Engineering a nanobody against an integrase DNA-binding domain

The target is an integrase DNA-binding domain-containing protein from an uncultured Oscillibacter species.

Target sequence: MPDKRKDSKGRTLRNDETQQPDGRYKFRYTYENGERRTVYSWKLVATDKLKDGQRGQESLREKEKRILKDLDGHIKTKRGESYS

Starting nanobody, numbered sequentially like the target: QVQLVESGGGSVQAGGSLRLSCAASGSTSSIEADGWFRQAPGKEREGVAALFYDEGTSYYANSVKGRFTVSLDNAKNTVYLQMNSLKPEDTALYYCAASARPITTISNLSAWAYWGQGTQVTVSA

Structure prediction before any mutation:
């Protein structure tokens, strides 16, 4: 069986999830037209806590849900970008 | 639930430098983007620079690229705008702003929910 990658707390990371040297979690995905995009969060799951001074309450896995939902819905607007 | 206060504005001769500070308080962990905007008399407010935490990217207006740098000091809960090689056309009221939305572009002003009061920058020839 292939070895599963783990975060700094021993939790199993999904495919396309990594933890960076600075502790941030990263999720890479393929956007429309084959473009590779990346999102980051200090938090893997919603119940994780931020350290003082860290910004961004949305966890990586919450971002994944939003991104996958947007891709399934044939994305109309992404995070306030150019679709006004 | 976020309060932003700018400081560091002032008068400087062309070619000089200033550093603006944006101190944040309140629910700052909810901030997903920090930005700097400016407005000269008789002109529309324009985006100058921003940090977007969702994708870990930054933005700079073409007129300031290579001269201005935006940064976050986590320990001080303060966003900076380092302004080098200042020109008279940089004269404006500078505002910091924050968004609780995970945006990746500066262009939609309605996404920026929190605003400071502004700090004046005056660059003389």
């Amino acid at each position: 069986m292939p070895d599963k990658r783990k975060d700094s707390k021993g939790r199993t990371l999904r495919n396309d999830e990594t933890q960076q040297p600075d502790g941030r979690y990263k999720f890479r995905y393929t956007y429309e037209n084959g473009e590779r995009r990346t999102v980051y969060s200090w938090k893997l799951v919603a119940t994780d806590k931020l350290k003082d001074g860290q910004r961004g309450q949305e966890s990586l896995r919450e971002k994944e849900k939003r991104i996958l939902k947007d891709l399934d819905g044939h994305i109309k607007t992404k995070r306030g970008e150019s679709y006004s | 639930q976020v309060q932003l206060v700018e400081s560091g504005g002032g008068s400087v001769q062309a070619g000089g430098s200033l550093r603006l500070s944006c101190a944040a308080s309140g629910s700052t962990s909810s901030i997903e983007a920090d930005g700097w905007f400016r407005q000269a008399p008789g002109k529309e407010r324009e985006g100058v620079a921003a940090l977007f935490y969702d994708e870990g990217t930054s933005y700079y207006a073409n007129s300031v690229k290579g001269r201005f740098t935006v940064s976050l000091d986590n320990a001080k809960n303060t966003v900076y705008l380092q302004m080098n090689s200042l020109k008279p056309e940089d004269t404006a009221l500078y505002y910091c702003a924050a968004s609780a939305r995970p945006i990746t572009t500066i262009s939609n002003l309605s996404a920026w929910a929190y605003w400071g009061q502004g700090t004046q920058v005056t660059v003389s020839a």

All structures and binding outcomes here come from predictions of the interface, and none has been tested by experiment.

Round 1 makes three mutations in the nanobody: T28E and D34K in CDR1, and E55K in CDR2. T28 grazes target R55, D34 forms a salt bridge with that arginine, and E55 lies loosely against target Y29 and R37 to Y40. Predicted binding is far weaker, and the variant is discarded. It has no reliable pose. Lysines near two target arginines could cause repulsion, but the three effects cannot be separated.

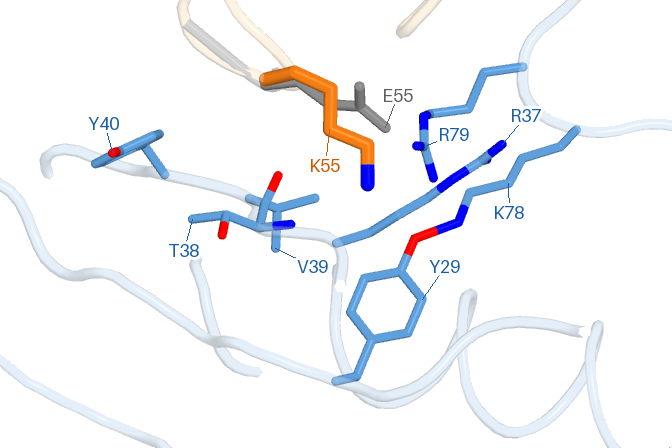
E55K near target Y29 and R37 to Y40, with the old side chain gray, the new one orange and target residues blue. These views use one predicted model apiece and draw its polar contacts as dashes; the text follows the consensus of the predictions, so the two can differ.

Round 2 tries T105S in CDR3, where the threonine has no steady contact with the target. Predicted affinity is essentially unchanged, so the starting sequence remains the working design. Serine makes no steady contact either, suggesting that the lost methyl group matters little.

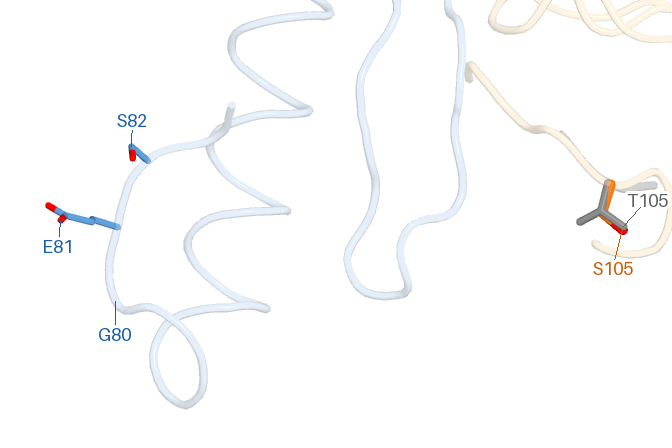
T105S with target G80, E81 and S82.

In round 3, G56D replaces a CDR2 glycine that only brushes target Y40. The modelled interaction gets stronger, and the mutation enters the working design. The aspartate packs against Y40 and forms a salt bridge with target R24, while nanobody E55 gains one with target R37. Added negative charge appears to suit this basic surface.

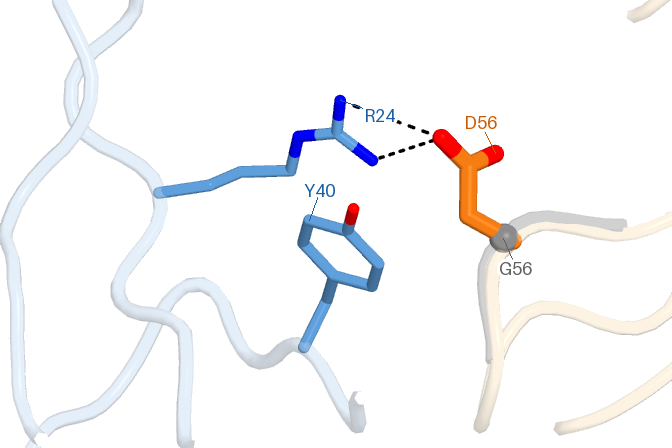
G56D with target R24 and Y40.

Round 4 combines S30D, D34S and E55T. S30 lightly touches target Q57, while D34 and E55 pair with target R55 and R37, respectively. Predicted affinity decreases sharply, and the set is dropped. No dependable pose emerges. Removing two salt-bridging carboxylates is a plausible cause, although S30D may also contribute.

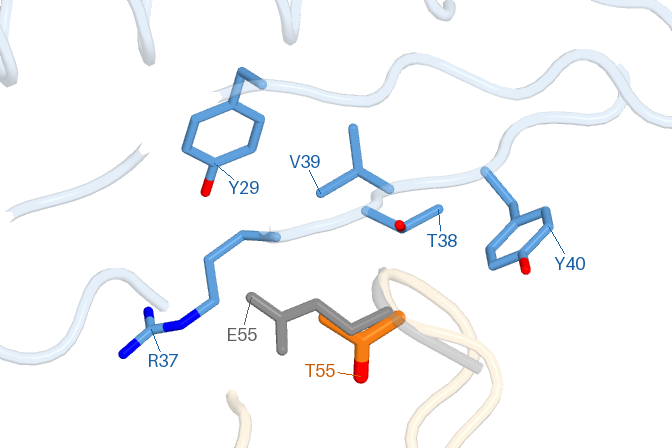
E55T with target Y29 and R37 to Y40.

Round 5 introduces D34Y, Y53F and D56W. D34 and Y53 both contact target R55, by charge pairing and packing respectively, and D56 engages target R24 and Y40. The combination is predicted to diminish binding greatly and is not kept. The model cannot place this variant with confidence, perhaps because bulky rings replace two acids that were paired with arginines.

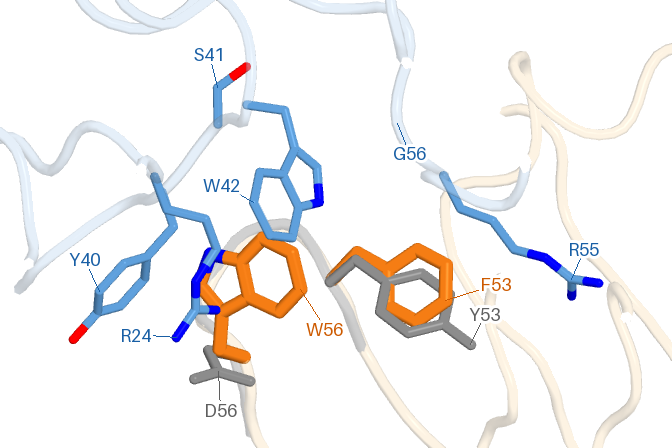
D56W and Y53F with target R24, Y40, W42 and R55.

Round 6 tests D54G in CDR2. The aspartate forms salt bridges with target K63 and R66 and a backbone-to-backbone hydrogen bond with target Y40, though it also sits near the like charge of target E58. Predicted binding is weaker, so D54 stays. Glycine retains the backbone bond, but both salt bridges go, as does the one from nanobody E55. Those losses probably outweigh any relief from repulsion.

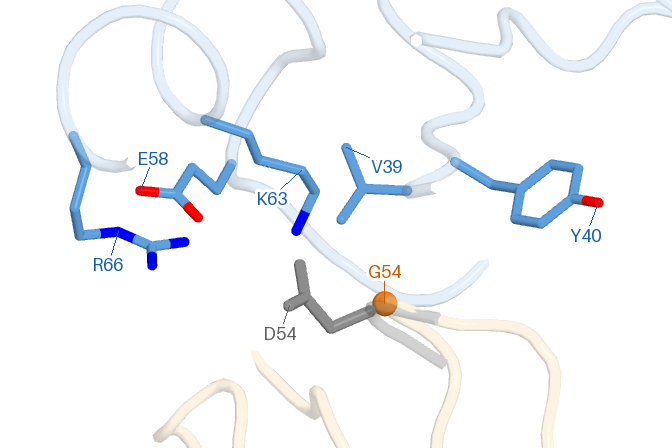
D54G with target Y40, E58, K63 and R66.

In round 7, Y53W enlarges the ring that packs against target R55. The modelled interaction is about as strong as before, and tyrosine is retained. Tryptophan still lies against the arginine, although nanobody E32 loses its contacts with target G56 and Q57, and E55 loses its salt bridge. The site seems to accept either aromatic ring.

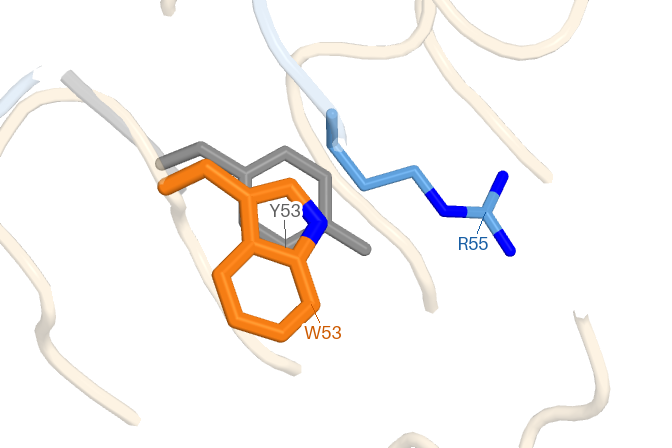
Y53W with target R55.

Round 8 makes D54N, E55D and D56G together. These three CDR2 acids form salt bridges with the target: D54 with K63 and R66, E55 with R37, and D56 with R24. Predicted affinity decreases steeply, and the working design stands. N54 keeps the backbone bond to target Y40 and hydrogen bonds to K63, but D55 and G56 barely reach the target. The loop's loss of all its salt bridges is a likely explanation.

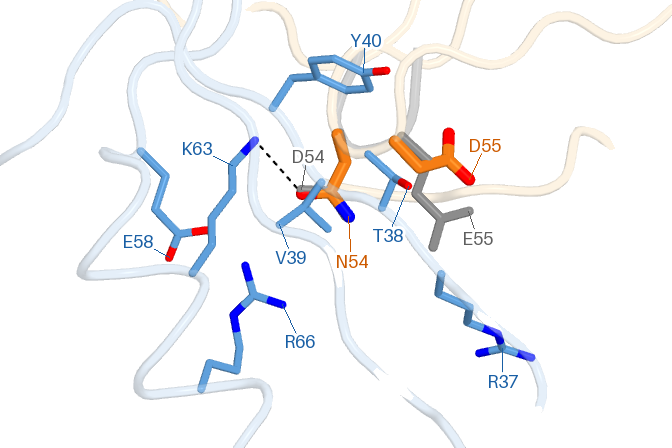
D54N and E55D with target R37, Y40, E58, K63 and R66.

Round 9 changes only E55, the partner of target R37, through E55F. The modelled interaction gets much weaker, and the mutation is rejected. Phenylalanine packs against target R66 instead, and over in CDR1, S29 loses its hydrogen bonds to target G56 and Q57. Since the R37 salt bridge disappeared without penalty in round 7, this wider disturbance may matter more.

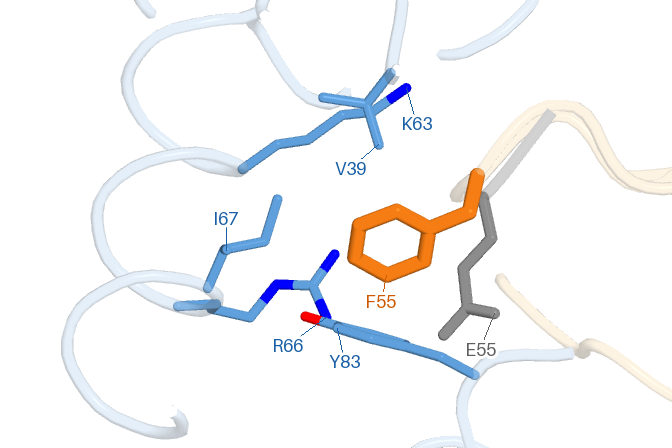
E55F with target V39, K63, R66 and I67.

Round 10 places P102E in CDR3, where the proline makes only glancing contact with target E58 and R66. This is predicted to diminish binding severely, so proline stays. No trustworthy pose is found. The proline may hold the loop in shape, or the new acid may be repelled by E58.

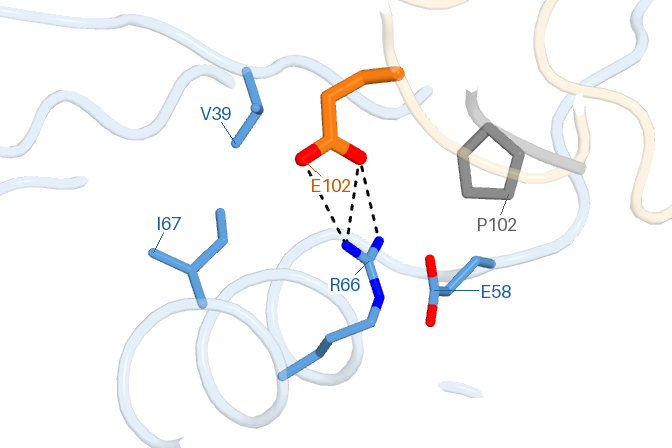
P102E with target V39, E58, R66 and I67.

Round 11 returns to the tyrosine lying against target R55, with Y53Q. Predicted binding is much weaker, and glutamine is not adopted. It still packs against R55, and the E55 salt bridge is lost, just as with tryptophan. The difference may be the aromatic ring, whose broad face can stack on an arginine and attract its positive charge.

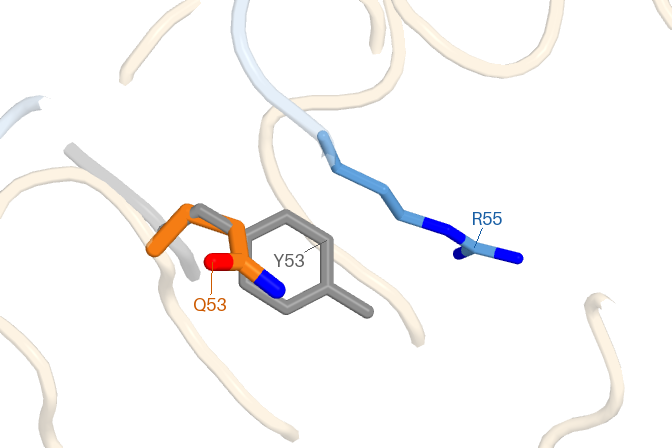
Y53Q with target R55.

Round 12 tests E32N in CDR1. The glutamate packs against target G56 and hydrogen bonds to the backbone of target Q57. Predicted affinity increases, and N32 joins D56 in the working design. Asparagine only skims G56, so the contacts do not explain the gain. Removing a negative charge near target E58 is one possibility.

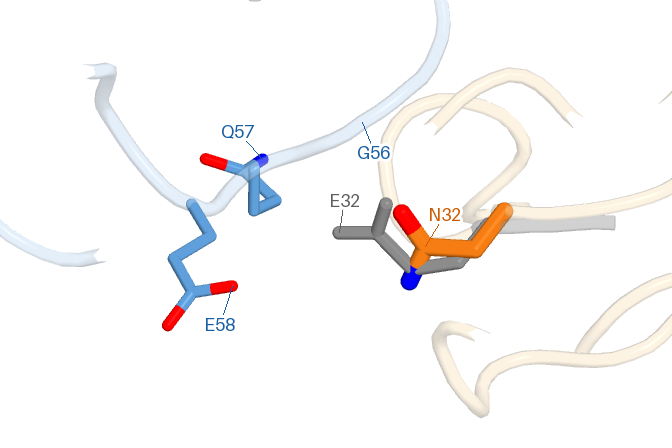
E32N with target G56, Q57 and E58.

In round 13, D54I replaces an aspartate that now bonds to the target Y40 backbone and pairs with K63, still close to E58. The modelled interaction gets far weaker, and the variant is set aside. Isoleucine scarcely contacts target E58, K63 and R66. Nanobody S29 trades its bonds to target G56 and Q57 for packing on L50, and new hydrogen bonds from N32 and Y53 apparently cannot compensate. A branched hydrocarbon seems poorly suited to these charged surroundings.

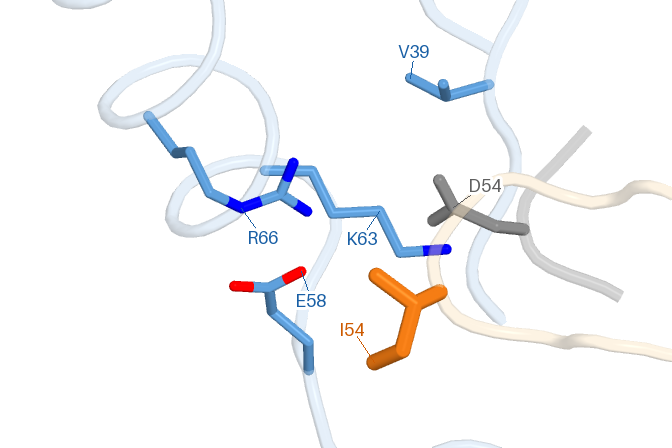
D54I with target V39, E58, K63 and R66.

Round 14 tries D54N alone, removing the charge that pairs with target K63 while preserving the side chain's shape. Predicted binding is weaker, so aspartate remains. The nanobody shifts, and N54 hydrogen bonds to the backbone of target Q57 and E58 and, through its own backbone, to R66. S29 again leaves its hydrogen bonds for target L50. In this sequence, the new network evidently does not repay the lost bonds and salt bridge.

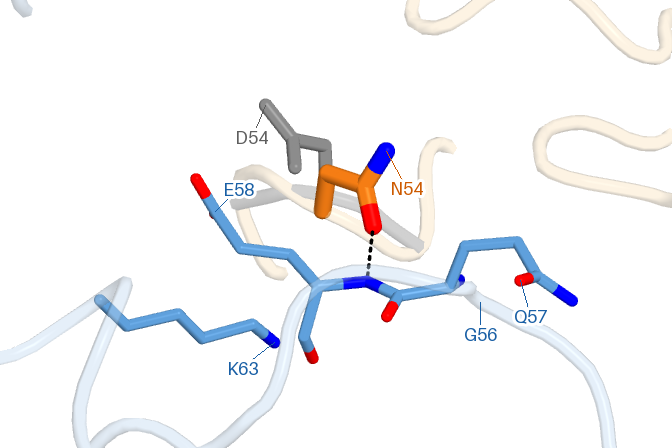
D54N with target G56, Q57, E58 and K63.

Round 15 combines Y53W, D54I and D56E. The original residues contact target R55, Y40 and K63, and R24 and Y40, respectively. Predicted affinity decreases markedly, and none is carried forward. In a shifted pose, W53 stays on R55 and E56 pairs with K63, but I54 has no steady partner. D54I is the leading suspect, given its result alone.

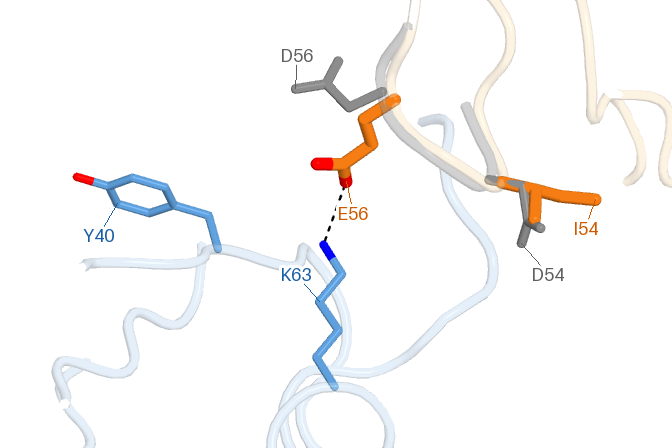
D54I and D56E with target Y40 and K63.

Round 16 makes S29P in CDR1. The serine forms backbone hydrogen bonds with target G56 and Q57, plus another hydrogen bond and packing with Q57. The mutation is predicted to diminish binding greatly and is discarded. Proline barely reaches target K51, D52 and Q54, and the pose moves. Nanobody D54 loses its bonds to target Y40 and K63, while D56 switches from R24 to K63. Proline lacks both a backbone NH and a hydroxyl, which probably prevents the original pairing.

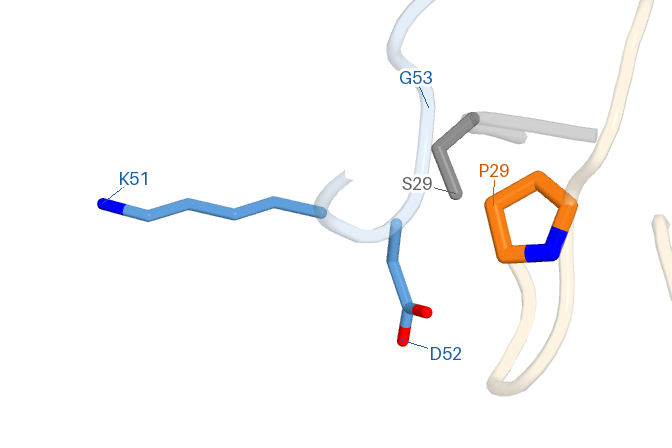
S29P with target K51, D52 and G53.

Round 17 joins D54N with the CDR3 mutations I103A and T105S. D54 holds target Y40 and K63, whereas neither CDR3 residue has a steady target contact. Predicted binding is stronger, and all three enter the working design. The pose shifts, with N54 making the same contacts as in round 14. S29 rests on target L50, and both S29 and N32 hydrogen bond to Q57. A103 and S105 still have no steady partners. Because D54N alone lowered predicted affinity, the CDR3 changes seem to help indirectly, perhaps through loop shape, but neither can be credited individually.

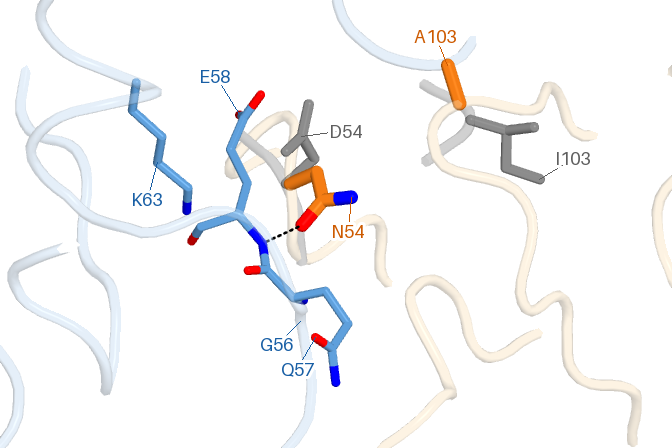
D54N and I103A with target G56, Q57, E58 and K63.

Round 18 tests N32Y, replacing an asparagine that now packs against target Q57 and hydrogen bonds to its backbone. The modelled interaction gets much weaker, so N32 is kept. Tyrosine packs on target G56 and Q57 without that bond. Nearby contacts rearrange, with nanobody D34 losing its packing on target R55, and Y53 its packing on G56. The ring may be too bulky here.

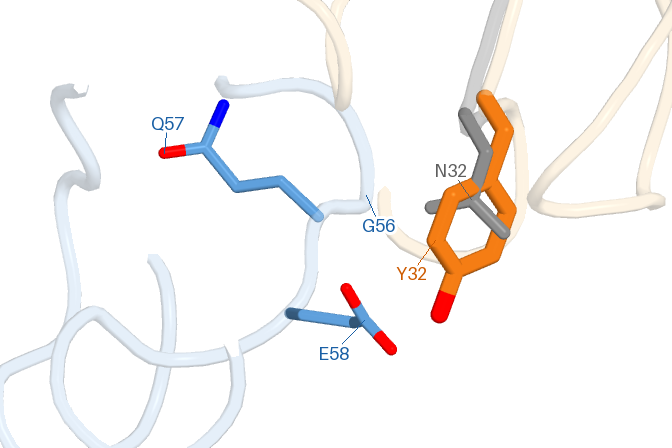
N32Y with target G56, Q57 and E58.

Round 19 brings together D34L, Y53I and N54G. D34 and Y53 both contact target R55, Y53 also touches G56 and K63, and N54 bonds to Q57, E58 and R66. Predicted affinity decreases drastically, and the working design is unchanged. The variant finds no convincing pose, plausibly because it loses an acid, a ring and an amide at once.

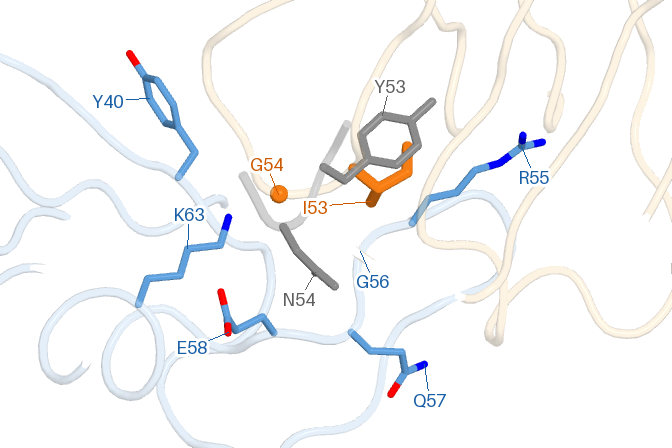
N54G and Y53I with target Y40, R55 to E58, and K63.

The best design is the one from round 17, carrying E32N, D54N, G56D, I103A and T105S. Its predicted binding is far stronger than the starting nanobody's, and its interface is modelled with confidence.

Final sequence: QVQLVESGGGSVQAGGSLRLSCAASGSTSSINADGWFRQAPGKEREGVAALFYNEDTSYYANSVKGRFTVSLDNAKNTVYLQMNSLKPEDTALYYCAASARPATSISNLSAWAYWGQGTQVTVSA

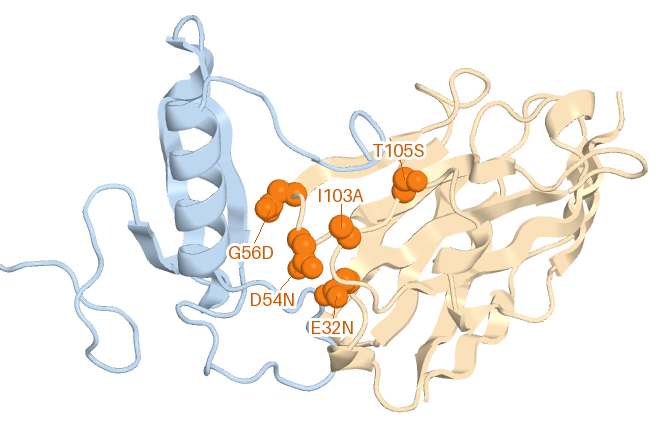
The final complex, with the target pale blue, the nanobody pale orange and side chains that differ from the start as orange spheres.

The predictions favor a binder built around the target loop from R55 to E58. Target R55 is surrounded by nanobody I31, D34, Y53 and the framework residues L72 and N77, while framework N74 holds target G53. Position 53 does best with an aromatic ring, either tyrosine or tryptophan. An acid at 34 also appears valuable: every variant lacking it loses a reliable pose, although all carry other mutations.

Along the rest of that loop, the models favor hydrogen bonds and compact polar side chains. Nanobody I31 pairs its backbone with target G56, S29 and N32 bond to Q57, and N54 bonds to Q57, E58 and R66. Asparagine at 54 is preferred to aspartate only alongside A103 and S105. Aspartate at 56 suits the neighboring basic surface, where it finally pairs with target K63, packs on V39 and bonds to the Y40 backbone.

The predictions argue against proline at nanobody position 29, tyrosine at 32, glutamine at 53, glycine or isoleucine at 54, phenylalanine at 55 and glutamate at 102, and against removing several salt-bridging acids at once. They favor judging each mutation in its full sequence context, since residues with little direct contact can still change the modelled interaction.